# Substitutions in a nanobody against a DUF1858 protein

The target is a DUF1858 domain-containing protein from Bacillota.

Target sequence: MDFRSITVKECFDNPKAVAIIKEMAPSIMKYPIKLFNKKTCGEIFDLVVSKKILPEETAKKIEAAINEIL

Starting nanobody, numbered sequentially: EVQLVESGGGLVQPGGSLRLSCAASGRTFNIMVMAWFRQAPGQEREFVAGINIDDGIYLYADSVRGRFTNSRDNSKNTLYLQMNSLRAEDTAVYYCAAFLDSEDGELSPDAFFMYWGQGTLVTVSS

Here is the predicted structure of the unmutated complex.
Amino acid sequence: MDFRSITVKECFDNPKAVAIIKEMAPSIMKYPIKLFNKKTCGEIFDLVVSKKILPEETAKKIEAAINEIL
Amino acid sequence: EVQLVESGGGLVQPGGSLRLSCAASGRTFNIMVMAWFRQAPGQEREFVAGINIDDGIYLYADSVRGRFTNSRDNSKNTLYLQMNSLRAEDTAVYYCAAFLDSEDGELSPDAFFMYWGQGTLVTVSS
């Protein structure tokens, strides 16, 4: 599986992935991300980068880290 | 274009209750999420409660869980917030927000729309 292809639900049901996101991007945890469970993680991360909520380099690092534990 | 109108704010004593309404109009068919946020003076705007329209999942901030209840009208375009056991720290301007999905599935800078209402003031004071 690939981070960009899994849903937000699949990602946030994985405790290891949640831990990575909490550590690397706590600002995302302030948004009600779980309300977007049917979107893919790629869609959500692209949008939060485009809205300047998360730096692009941080998003790439999170993607790589989560891909290691999927 | 989506317009959001909040109502139901006012002055209430601690321990009291209020019911807020958020009516959505315009091009509402793409609304995926509706939510309440609040902002007290000098504070960041914070999430309060919300719903995913498609799956019916409700989410609450820890500070309001058990005291506030989201609900929707039989129409999918109105979101209510029932606020019970109100405290002084609940004093804030309450904003309704809507998050839209792209119908055609393409990602673009405009695909993630977040529309806000003008806000309704809730004051909890003796």

Every structure and outcome here is computed, and none comes from an experiment.

1. Would you expect L59A with F99N to help this binder engage the target? Prediction: no, engagement seems unaffected. In CDR2, Ala59 keeps leucine's contact with target Leu35 and trades Pro32 for Lys34. In CDR3, Asn99 meets target Phe36, as phenylalanine does. Salt bridges to target Lys30 and Lys39 disappear, suggesting neither is essential. The starting sequence remains the working design.

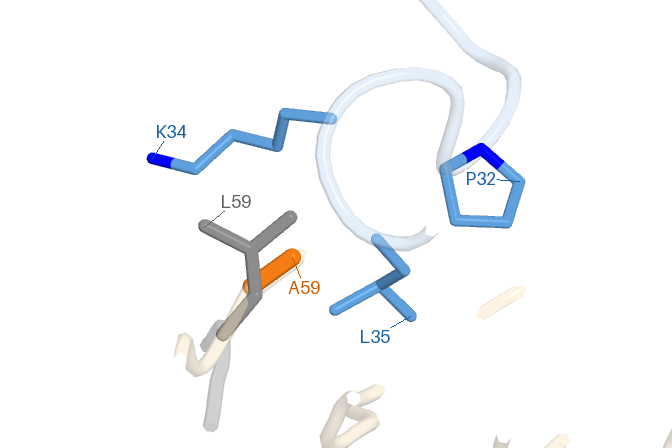
L59A beside target Pro32, Lys34 and Leu35, with the old side chain gray, the new one orange and target residues blue. Here and below, any dashes link polar atoms that lie close in one sampled model; only those that persist from model to model count as bonds in the text.

2. Is the candidate with M32F, E106R and P109R predicted to lose affinity? Prediction: no, it should gain affinity. In CDR1, Phe32 inherits methionine's contacts with target Phe36 and Lys39, which may suit an aromatic ring. Neither CDR3 arginine finds a lasting partner, and Pro109's backbone hydrogen bond to target Lys51 goes. The binder also shifts, bringing its Phe112 against target Ile44, so the credit is uncertain. All three substitutions carry forward.

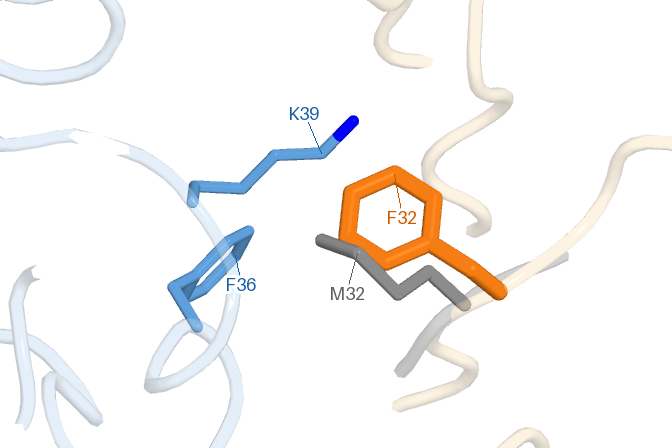
M32F beside target Phe36 and Lys39.

3. What happens to binding with V33M and N52W? Prediction: it likely falls sharply. In the working design, CDR1's Val33 rests against target Leu35 and Phe36, while CDR2's Asn52 hydrogen-bonds to the Leu35 backbone. Larger side chains may crowd this spot, though the candidate cannot be placed reliably enough to tell. Neither substitution is kept.

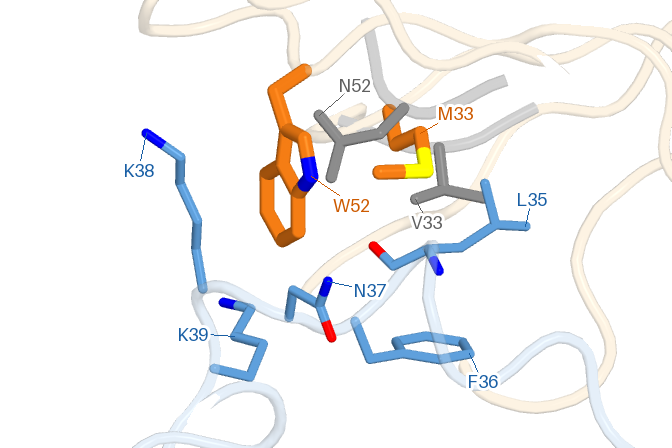
N52W and V33M with target Leu35, Phe36 and their neighbours.

4. Should the candidate with F32S, L59F and R106K keep, gain or lose binding? Prediction: it is likely to lose binding, and its placement is uncertain. Serine removes the ring lying against target Phe36 and Lys39, while phenylalanine adds bulk where binder Leu59 meets target Pro32 and Leu35. Either seems a likelier cause than replacing binder Arg106, which has no regular partner. The working design stands.

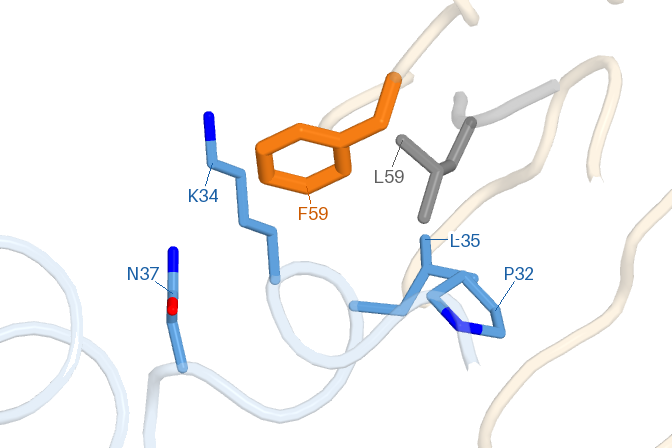
L59F with target Pro32, Lys34, Leu35 and Asn37.

5. Would you expect G50S, G105A and F112L to help engagement? Prediction: no, they should hinder it, and no dependable complex emerges. Beforehand, CDR3's Phe112 spans target Lys39, Glu43, Ile44 and Leu47, CDR2's Gly50 grazes target Leu35, and binder Gly105 makes no lasting contact. Leucine may fit poorly, or the loops may need glycine's small size and flexibility. None is kept.

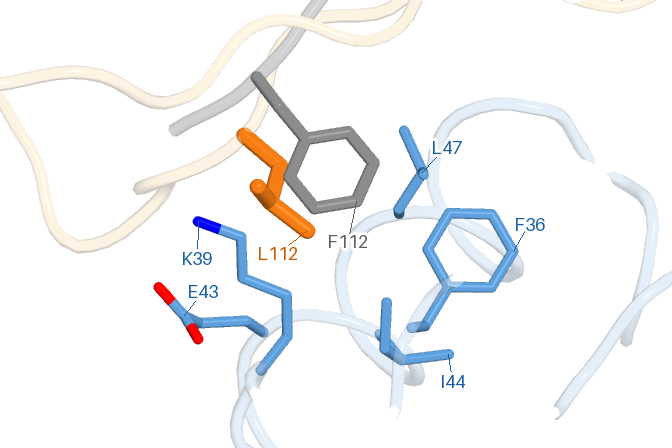
F112L among target Phe36, Lys39, Glu43, Ile44 and Leu47.

6. Do F99Y, A111R and F112M cost predicted affinity? Prediction: no, affinity should be preserved. In CDR3, Tyr99 keeps target Phe36 and adds Leu47, while flexible Met112 retains phenylalanine's partners. Arg111 forms a salt bridge with target Glu43, which alanine only brushes. The contacts do not explain why these additions bring no gain, and the working design is unchanged.

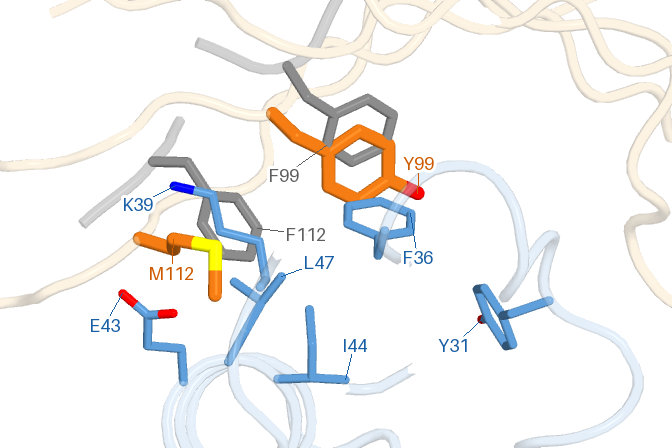
F112M and F99Y with target residues including Phe36, Glu43 and Leu47.

7. What happens to binding with D110P and F112V? Prediction: it likely rises greatly. Binder Asp110 has no stable partner, whereas Pro110 lies against target Asp46, Leu47 and Ser50. Proline may stiffen CDR3, and it removes a negative charge near an acidic stretch of helix. The smaller Val112 keeps target Lys39 and Glu43 but releases Ile44 and Leu47. Binder Asp101 and Arg109 now approach like charges, target Glu43 and Arg4 respectively. Neither substitution is tested alone, and both carry forward.

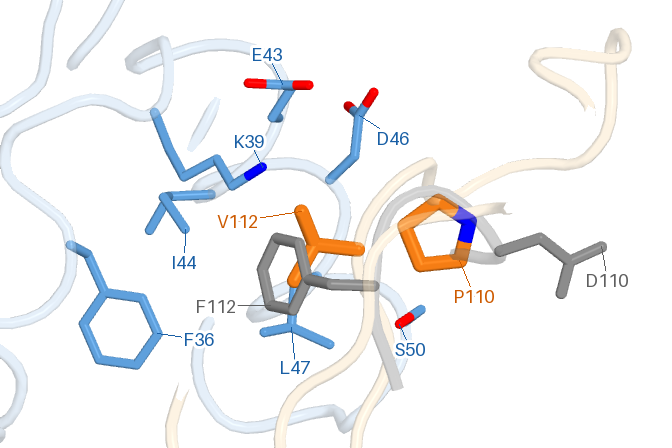
F112V and D110P with target residues including Glu43, Asp46, Leu47 and Ser50.

8. Is the candidate with N52L and A111Y expected to keep, gain or lose binding? Prediction: it is likely to lose binding. Leu52's side chain cannot make asparagine's hydrogen bond to the backbone of target Leu35, a plausible cause. Tyr111, like alanine, only skims target Glu43. A new salt bridge from binder Asp55 to target Lys38 apparently fails to compensate, and both substitutions are dropped.

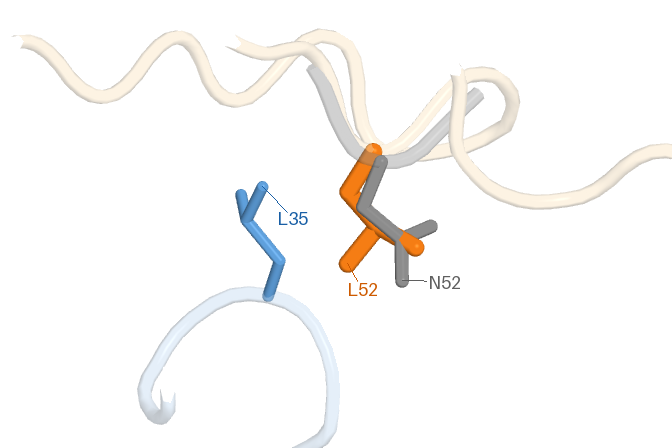
N52L beside target Leu35.

9. Would you expect V33Y and L59Y to help engagement? Prediction: no, they should hinder it severely. Binder Val33 and Leu59 share target Leu35, with valine also reaching Phe36, and leucine Pro32 and Lys34. Two tyrosines may be too bulky for this patch, although there is no trustworthy structure to confirm it. The working design stays.

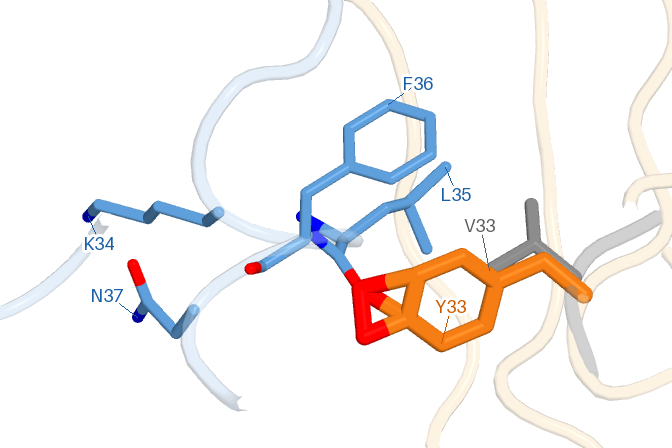
V33Y with target Lys34, Leu35, Phe36 and Asn37.

10. Is the candidate with R109K, P110Y and M114L predicted to lose affinity? Prediction: yes, a loss is expected. Lys109 keeps the charge but loses arginine's salt bridge to target Asp46. Tyr110 meets target Glu43 in place of proline's Asp46, Leu47 and Ser50. Leu114 preserves methionine's contacts with target Lys51, so suspicion falls on the other two CDR3 substitutions. The candidate is set aside.

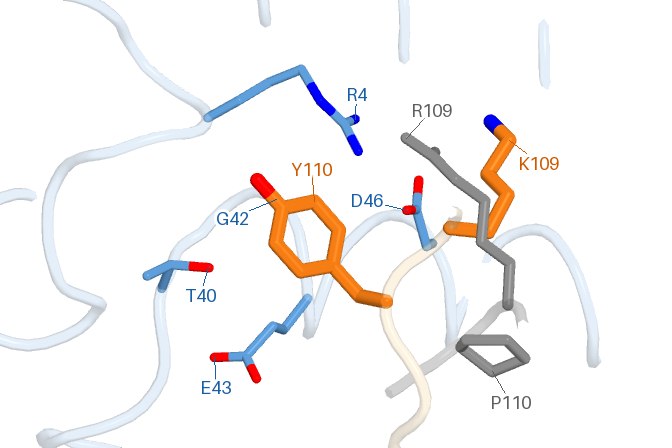
P110Y and R109K near target Arg4, Glu43 and Asp46, with the old binder laid onto the new pose.

11. What happens to binding with D101S, A111R and M114L? Prediction: it likely goes up. In CDR3, Ser101 replaces aspartate's salt bridge to target Lys39 with a hydrogen bond, perhaps relieving repulsion from target Glu43. Leu114 keeps the packing and backbone hydrogen bond with target Lys51 and adds hydrophobic contact with Leu47. Arg111 only grazes target Glu43 and Asp46, though its charge may suit them. All three join the working design, their separate contributions unknown.

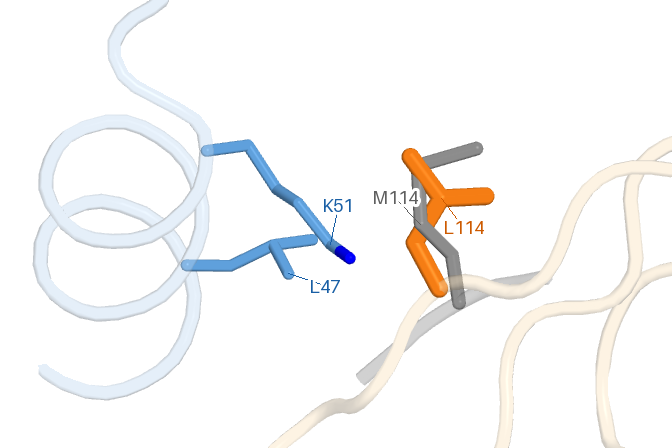
M114L beside target Leu47 and Lys51.

12. Should the candidate with V33K, I51F and I57V keep, gain or lose binding? Prediction: it is likely to lose heavily, with no credible bound arrangement. Lysine brings length and charge to where binder Val33 meets the hydrophobic target pair Leu35 and Phe36. The two CDR2 isoleucines hardly reach target Leu35, but replacing them could disturb their loop. Nothing carries forward.

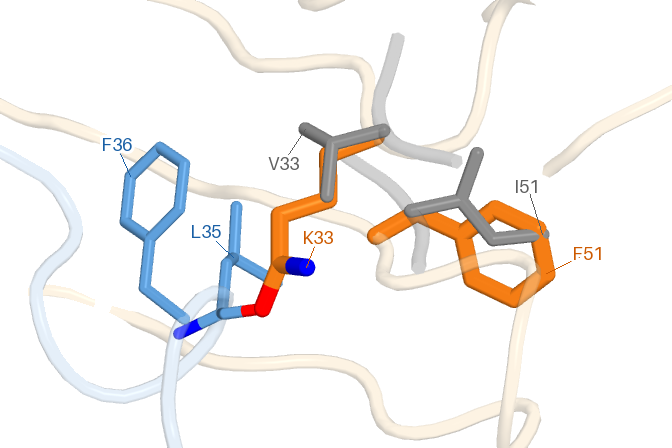
V33K and I51F with target Leu35 and Phe36.

13. Would you expect I31V, S102R and S108G to help engagement? Prediction: no, it seems unaffected. These CDR1 and CDR3 positions make no persistent target contact before or after, which probably explains their tolerance. Binder Val112 exchanges target Lys39 for Glu43, and the working design remains as it is.

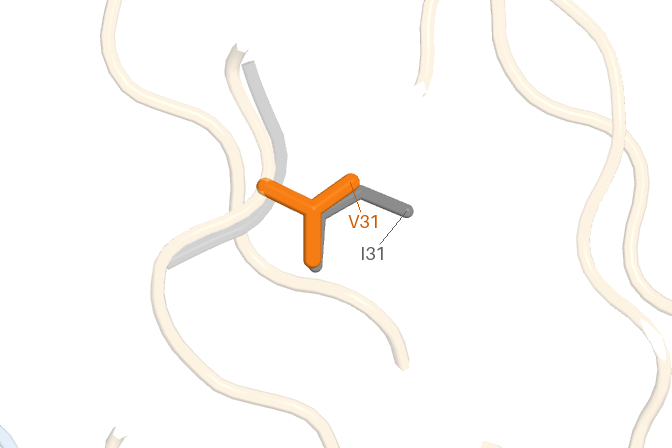
I31V, with no target residue close enough to draw.

14. Do V33L, I51L and F99I cost predicted affinity? Prediction: yes, a large loss is expected, and the new contacts cannot be established. Leucine lengthens binder position 33 against target Leu35 and Phe36, while Ile99 removes a ring touching target Phe36 and Leu47. Binder Ile51 is peripheral. Since an earlier candidate tolerates Asn99, crowding at 33 seems likelier than a need for that ring. None is kept.

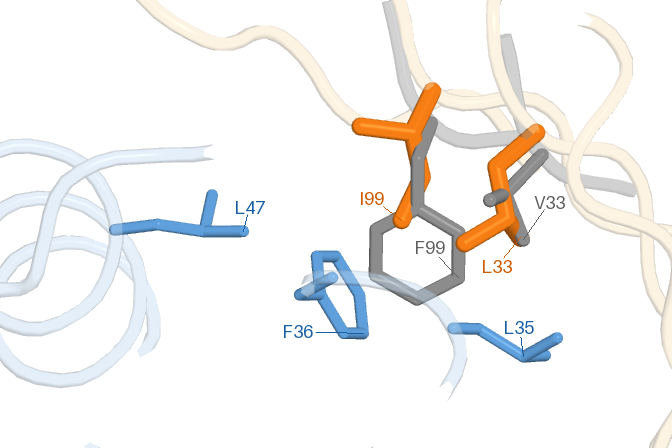
V33L and F99I with target Leu35, Phe36 and Leu47.

15. What happens to binding with S101P and L114R? Prediction: it likely drops steeply, leaving the binder without a convincing placement. Proline lacks the hydroxyl of Ser101, which hydrogen-bonds to target Lys39, and may distort CDR3. Arginine puts positive charge where Leu114 meets target Leu47 and the positive Lys51. Either could be responsible, and both are dropped.

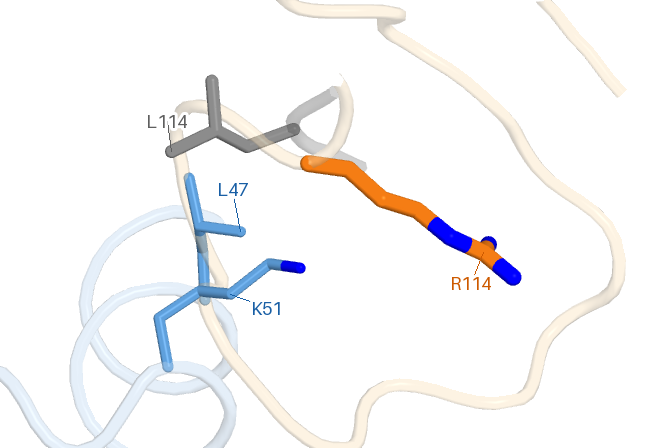
L114R beside target Leu47 and Lys51, with the candidate laid onto the earlier design's pose.

16. Is the candidate with V33I, L59K and L114W expected to keep, gain or lose binding? Prediction: a large loss is likely, and its position on the target is unresolved. Isoleucine enlarges the side chain facing target Leu35 and Phe36, lysine brings charge to target Pro32 and Leu35, and tryptophan adds bulk by target Leu47 and Lys51. Any of these might spoil the packing, and the working design stands.

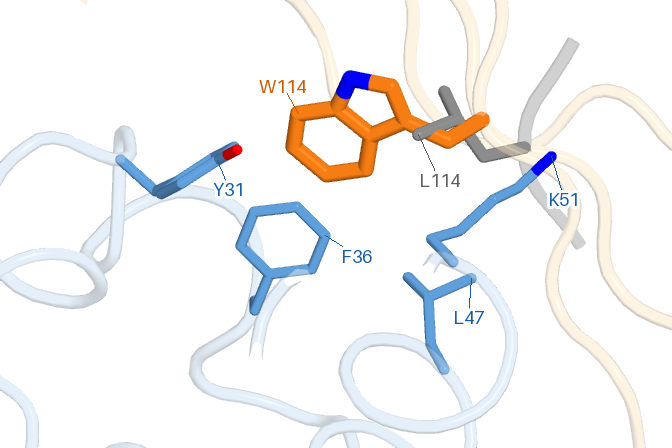
L114W with target Tyr31, Phe36, Leu47 and Lys51.

The best design overall is candidate 11, predicted to bind far better than the start. It carries M32F, D101S, E106R, P109R, D110P, A111R, F112V and M114L.

Final sequence: EVQLVESGGGLVQPGGSLRLSCAASGRTFNIFVMAWFRQAPGQEREFVAGINIDDGIYLYADSVRGRFTNSRDNSKNTLYLQMNSLRAEDTAVYYCAAFLSSEDGRLSRPRVFLYWGQGTLVTVSS

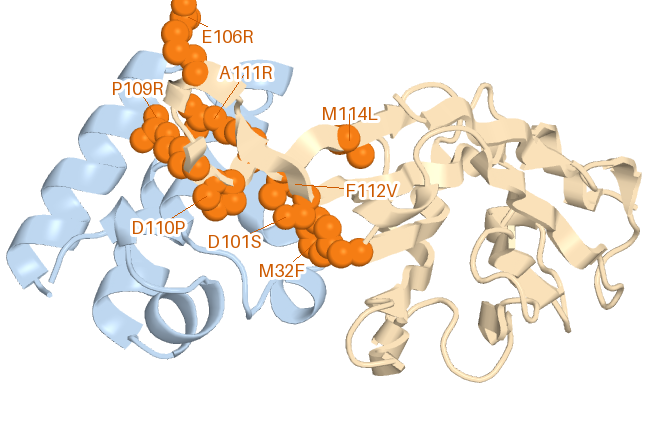
The final complex, with the target pale blue, the binder pale orange and side chains that differ from the start as orange spheres.

What, then, does this target want from a binder? Over target Pro32, Leu35 and Phe36, the predictions favor close hydrophobic packing from binder Phe32, Val33, Leu59 and Phe99, plus Asn52's hydrogen bond to the target backbone. Framework Phe37 and Phe47 extend that surface to target Tyr31 and Pro32. Along the target helix from Glu43 to Lys51, they favor compact nonpolar CDR3 residues, namely Pro110, Val112 and Leu114, with neutral, polar Ser101 beside target Lys39.

The predictions argue most consistently against enlarging binder Val33: every candidate that does so fares far worse, though each also carries other substitutions. More tentatively, they favor keeping Asn52, avoiding aromatic or charged residues at binder positions 59 and 114, and keeping acidic side chains away from target Glu43 and Asp46.